A tryptophan on a loop, just ahead of the Cys-Pro-Pro-Cys motif, was the landmark of the site on the target, a thioredoxin domain-containing protein from Roseibacillus persicicus. The binder was a nanobody, numbered here sequentially along its chain. All structures and outcomes below were predicted by a structural model, and none was verified by experiment.

Target sequence: MGMKAILTTIALFLTATFAFAEKEGWTTDLEAAFTKAEKEKKSVLVEFTGSDWCPPCKMMAKNVFTKKEFIEKAGEDFILVELDFPNGDKELKKKNEPYAEKYKIEGFPTVILFDSKGKEYERFFASAHPTVEKFLSHIQSAKK

Starting nanobody: EVQLVESGGGLVQAGGSLRLSCVASGITSSNAPMAWYRQPPGNERDWVATIQAGEPYYADSVKGRFTVSRDNAKNTLYLQMNSLEPEDTATYYCWDFWSDIWGQGTLVTVSS

A model of the two together, with the target as the first chain:
Amino acid sequence: MGMKAILTTIALFLTATFAFAEKEGWTTDLEAAFTKAEKEKKSVLVEFTGSDWCPPCKMMAKNVFTKKEFIEKAGEDFILVELDFPNGDKELKKKNEPYAEKYKIEGFPTVILFDSKGKEYERFFASAHPTVEKFLSHIQSAKK
Amino acid sequence: EVQLVESGGGLVQAGGSLRLSCVASGITSSNAPMAWYRQPPGNERDWVATIQAGEPYYADSVKGRFTVSRDNAKNTLYLQMNSLEPEDTATYYCWDFWSDIWGQGTLVTVSS
Repeated sequence: MGMKAILTTIALFLTATFAFAEKEGWTTDLEAAFTKAEKEKKSVLVEFTGSDWCPPCKMMAKNVFTKKEFIEKAGEDFILVELDFPNGDKELKKKNEPYAEKYKIEGFPTVILFDSKGKEYERFFASAHPTVEKFLSHIQSAKK
Repeated sequence: EVQLVESGGGLVQAGGSLRLSCVASGITSSNAPMAWYRQPPGNERDWVATIQAGEPYYADSVKGRFTVSRDNAKNTLYLQMNSLEPEDTATYYCWDFWSDIWGQGTLVTVSS
């Protein structure tokens, strides 16, 4: 009785955990990403997004940022970070607002590229490059 | 303290036009995203249009018919609504991203 109840509860939590991993290949921890990028000598790609109110953000998520090809190819050179500003999750929005203020984000979706030492070298609206091919081409050509 | 006040709603026949205004008072960032949402009777609030850094974005249902614009000198957000349909009937709300403040709403009724 207790073993079945525990396994059922664990399976339910694992299902919720897999739902949270829907955006595989991305982290939400910018500070950890900078630390990892320095150790691995990778760049950092940070997307500032509005997942539940920003149509160009939703388009980029659907057509580029969740695609396996993008994640695999971009992940060779970049640690991928998502900073979300949802209208329906005020705690998450508040958590990320200091980063939007620090980097002076005025529109979405904004991507900023940082080198392995945390220095910004490129920023652009992600929706200017709306396919996997175009987006990869842009970030590879901008790479330092 | 930020306040947003919408105006310009009313009764209009299908095919008609209206222009909504949202006047902001209390300092907000002039470059921050601002948006229009609408709440049809008995339904949830839906996104309509956003303007950010001078770039407008639209819900598919209003694209080509509605135009969002911003006059920073007057701290006013506009929504020009053309070719109105009965499905556009709703209370329209102005929203400011940074303050997370909503206006009181202005009612638009489109009759057939």

Each mutant was compared with the parent sequence, meaning the best design at that point. The first was Y57L+D100F. Binder Y57, in CDR2, had rested on target P56, while D100, in CDR3, had formed salt bridges with target K90 and K93. Owing to these mutations, the complex was predicted to weaken. The mutant could not be placed reliably on the target. Losing either the ring against proline or the charge pairing might have been responsible.

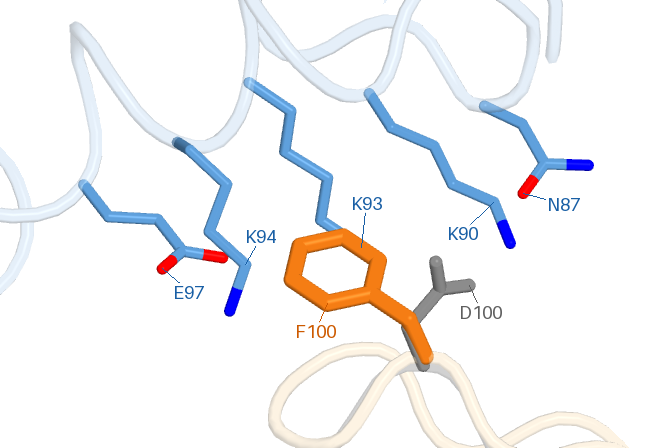
D100F overlaid on the parent's pose, with the old side chain in gray, the new one in orange, and target residues including K90 and K93 in blue. Here and below, any dashes link polar atoms that lie close in one sampled model; the discussion ignores those that don't recur across predictions.

A53D altered a CDR2 alanine that had only grazed target E106 and F125. With A53D, the binder was expected to bind less tightly. No dependable pose emerged, but a carboxylate so near target E106 may have been repelled.

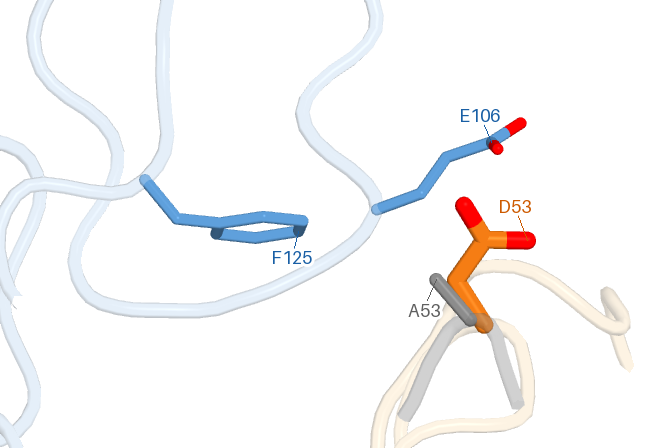
A53D overlaid on the parent's pose, beside target E106 and F125.

In P33F+W95Q, the CDR1 proline had sat against target W53 and F108, and the CDR3 tryptophan had brushed target N87 and K93. Set against the parent sequence, this mutant was a weaker binder in the model. Its placement was uncertain. Phenylalanine may have crowded the target's rings, though its effect could not be separated from that of W95Q.

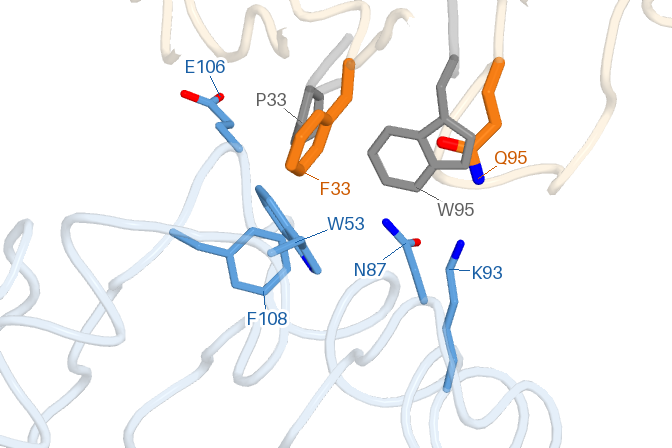
P33F+W95Q with target W53, N87, K93, E106 and F108.

F97H changed a CDR3 residue that had nestled among target W53, F85, K93 and F108, its backbone hydrogen-bonded to K93. Relative to the parent sequence, F97H left the predicted association about the same, and it was not kept. Histidine preserved those contacts, although binder Q52 no longer leaned on target G107. A flat ring of similar size apparently served about as well.

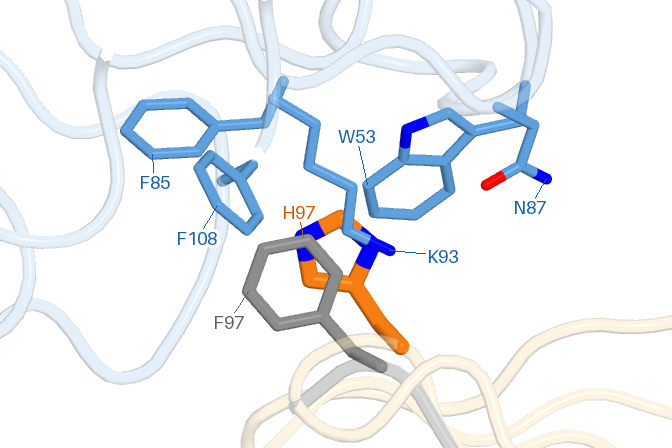
F97H among target W53, F85, N87, K93 and F108.

F97Y added a hydroxyl to the same phenylalanine, whose neighbours were target W53, F85, K93 and F108. The change was computed to hurt binding, and it gave no trustworthy pose. Since histidine had been tolerated, polarity alone seemed a poor explanation. More likely, the hydroxyl made the side chain too long for the space.

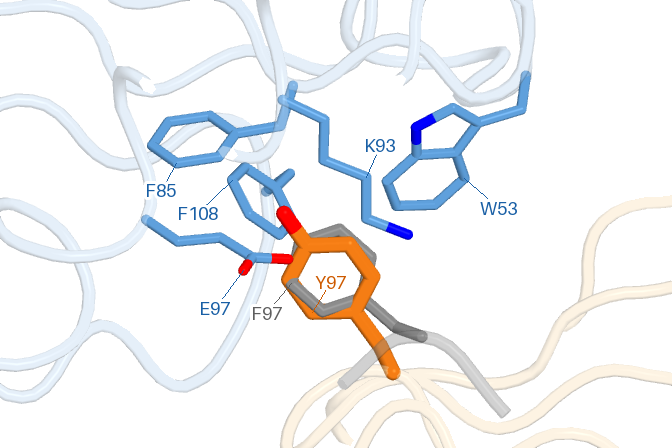
F97Y with target W53, F85, K93, E97 and F108.

Q52E+F97Y combined that substitution with one in CDR2, where Q52 had lain against target G107 and F108 and hydrogen-bonded to the F108 backbone. Owing to the pair, the modelled complex weakened. Its geometry was unresolved, and because F97Y had been unfavorable alone, the result showed only that glutamate failed to rescue it.

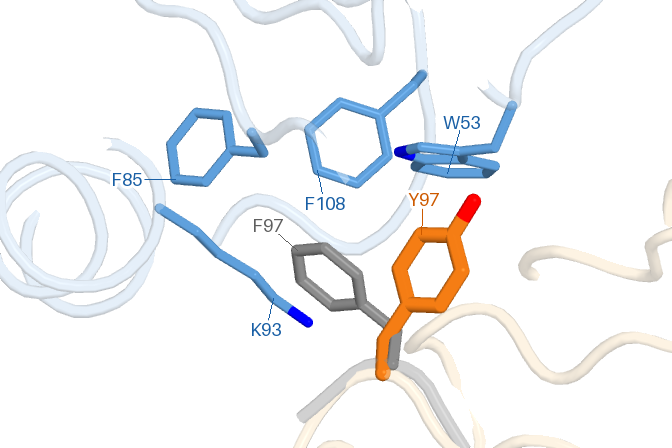
The F97Y mutation of Q52E+F97Y overlaid on the parent's pose, with target W53, F85, K93 and F108.

D100K reversed the charge of the binder aspartate that had paired with target K90 and K93. With D100K, the nanobody was expected to hold the target less tightly. The model settled on no convincing arrangement, but a lysine facing other lysines would plausibly have turned attraction into repulsion.

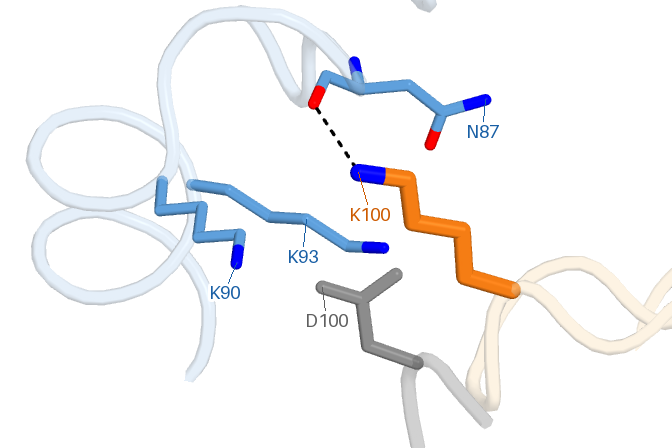
D100K near target N87, K90 and K93.

T50M lengthened a CDR2 residue that had scarcely reached target W53. Set against the parent sequence, the mutant was a stronger predicted binder, and it became the new parent. Methionine lay against target W53, P55 and P56. Elsewhere, binder S29 gained a hydrogen bond to target E106, and binder W98 took over from F97 in contacting target F85. The long, flexible side chain probably covered nonpolar surface that threonine had left open.

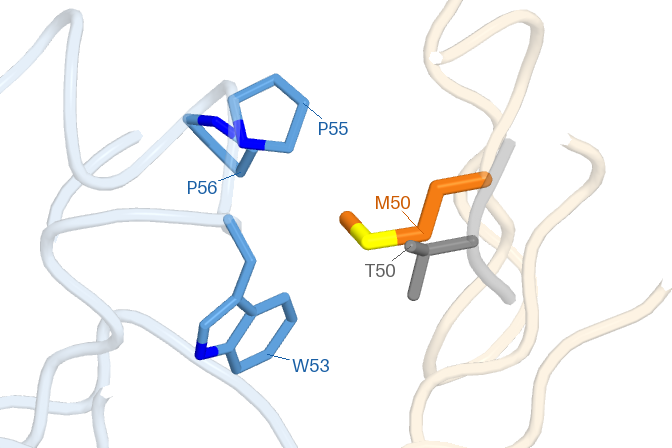
T50M with target W53, P55 and P56.

Q52V, made on the T50M background, replaced the glutamine that had touched target G107 and F108 and bonded to the F108 backbone. Relative to the parent sequence, Q52V strengthened the computed association and was carried forward. Valine met target P56 and F108. Binder S29 gained packing against target E106, binder Y57 against P55, and binder F97 against F85, while binder N31 lost its hydrogen bond to E106 and M50 its contact with P56. A compact hydrophobic fit seemed to be worth more here than the hydrogen bonds given up.

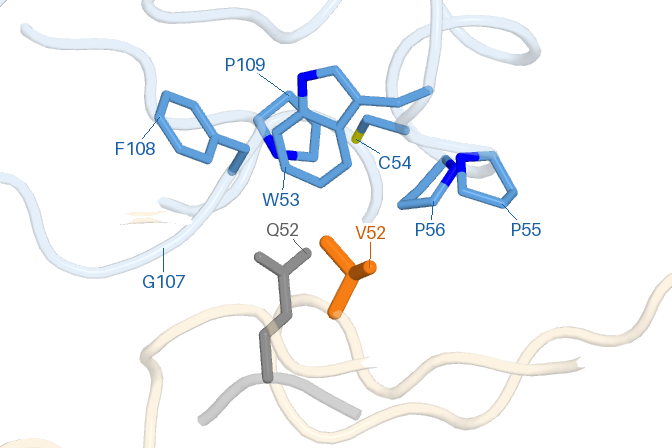
Q52V with target residues including W53, P55, P56, G107 and F108.

Y57M exchanged the binder tyrosine, by then lying over both target P55 and P56, for a flexible chain. The change was predicted to hurt binding severely. No reliable pose was available to inspect, but aromatic faces stack well on proline rings, and methionine's hydrophobicity was probably no substitute for that shape. The earlier Y57L+D100F result was consistent with this reading.

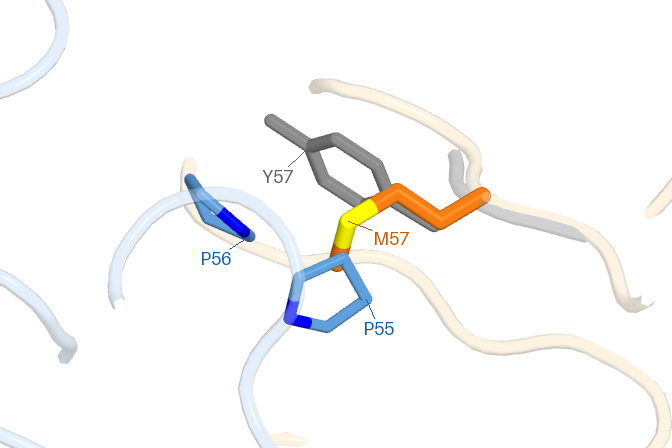
Y57M overlaid on the parent's pose, beside target P55 and P56.

A32G+A53S altered two binder alanines: A32, in CDR1, had been in marginal contact with target E106, and A53 had come to rest on target F125. Owing to these mutations, the complex was predicted to strengthen, and both joined T50M and Q52V in the parent sequence. Serine kept the F125 contact and added a hydrogen bond to the backbone of target F108, while glycine still only skimmed E106. The new bond was an appealing explanation, but glycine might also have eased the CDR1 backbone, and neither mutation was tried alone.

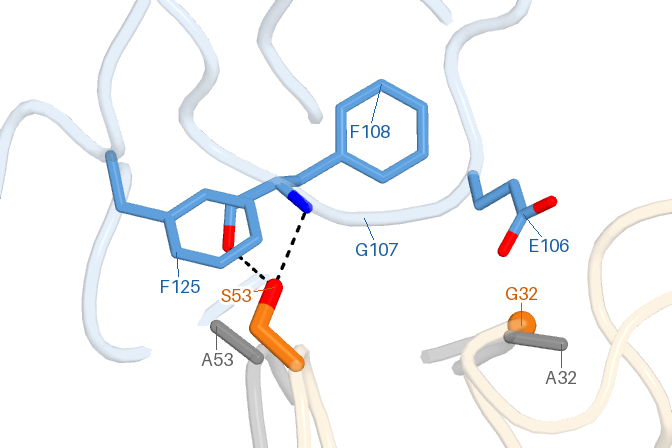
A32G+A53S with target E106, G107, F108 and F125.

D100L put an uncharged side chain of similar shape in place of the binder aspartate, which at this stage formed a salt bridge with target K90. With D100L, the binder was expected to bind far less tightly. Leucine made only glancing contact with target N87 and K93, and target E106 lost both its hydrogen bond from binder S29 and its packing with binder W98. Together with D100K, this suggested that the negative charge itself mattered.

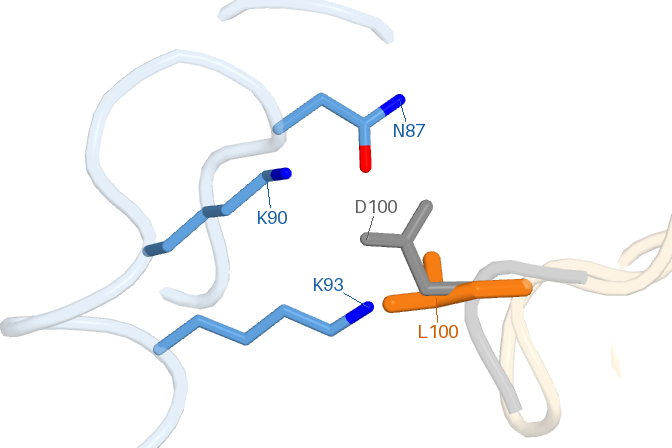
D100L near target N87, K90 and K93.

P33W+F97M changed two binder residues that had shared target W53 and F108, with F97 also contacting F85 and K93. Set against the parent sequence, the mutant was a much weaker binder in the model. It had no credible placement. Tryptophan may have been too bulky at position 33, and methionine lacked the ring at 97, but their contributions could not be told apart.

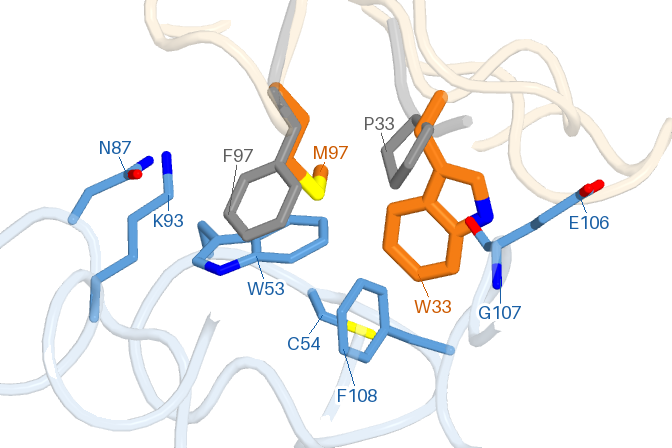
P33W+F97M overlaid on the parent's pose, with target residues including W53, K93 and F108.

F97Q+W98Y altered adjacent CDR3 aromatics. F97 had occupied its usual place by target W53, F85, K93 and F108, while W98 had pressed against target F85, A100, E106 and F108 and hydrogen-bonded to the E106 backbone. Relative to the parent sequence, the pair greatly weakened the predicted association. The new contacts could not be established. Removing one ring and shrinking its neighbour probably broke up the aromatic cluster shared with the target, though neither mutation could be singled out.

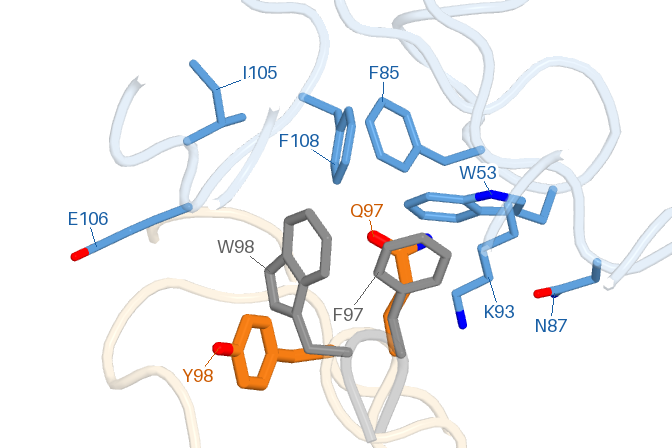
F97Q+W98Y overlaid on the parent's pose, with target residues including W53, F85, K93, E106 and F108.

S53L replaced the binder serine that had bonded to the backbone of target F108 and touched F125. The change was computed to hurt binding badly. Leucine contacted target G107, F108 and F125, but the hydrogen bond was gone. Binder V52 also came away from F108, and target E106 lost its hydrogen bond from binder S29 and its packing with W98. The larger side chain seemed to have pushed its neighbours out of place.

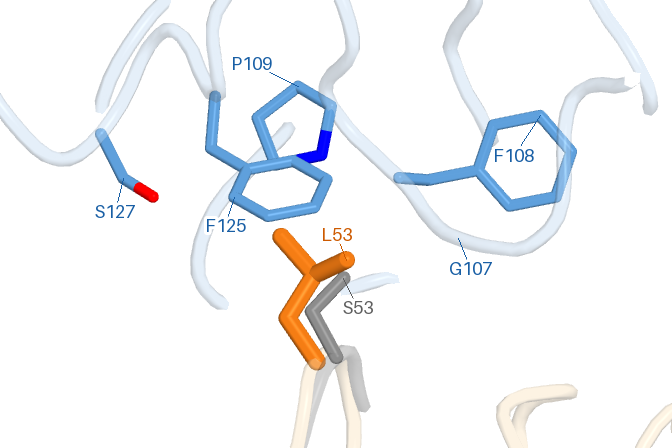
S53L with target G107, F108, P109, F125 and S127.

The best design overall was A32G+T50M+Q52V+A53S. It was predicted to bind far better than the starting nanobody, with moderate confidence in the modelled interface.

Final nanobody: EVQLVESGGGLVQAGGSLRLSCVASGITSSNGPMAWYRQPPGNERDWVAMIVSGEPYYADSVKGRFTVSRDNAKNTLYLQMNSLEPEDTATYYCWDFWSDIWGQGTLVTVSS

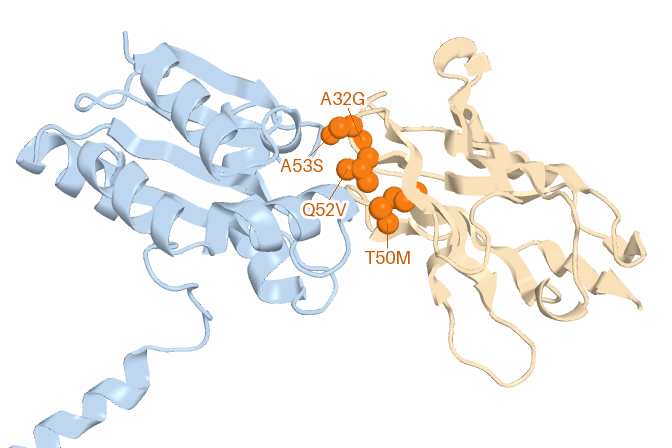
The whole final complex, with the target in pale blue, the binder in pale orange, and the side chains that differ from the start as orange spheres.

The predictions favored a binder that covered the target's W53, P55, P56, F85 and F108 with closely fitting, largely nonpolar side chains. In CDR3, that meant a compact ring at 97, phenylalanine or histidine, beside the retained W98. In CDR2, it meant a long hydrophobic residue at 50 to reach target W53, a short branched one at 52, and an aromatic at 57 over the prolines, with framework W47 alongside. The favored polar contacts were a small hydrogen-bonding residue at binder position 53 (introduced together with G32), S29 facing target E106, and an acid at 100 for target K90.

The predictions disfavored removing or reversing the charge at binder position 100, placing an acid or a bulky residue at 53, extending the ring at 97 with a hydroxyl, and giving up the ring at 57. Large aromatics in place of binder P33 also looked unpromising, although they were tried only alongside other mutations.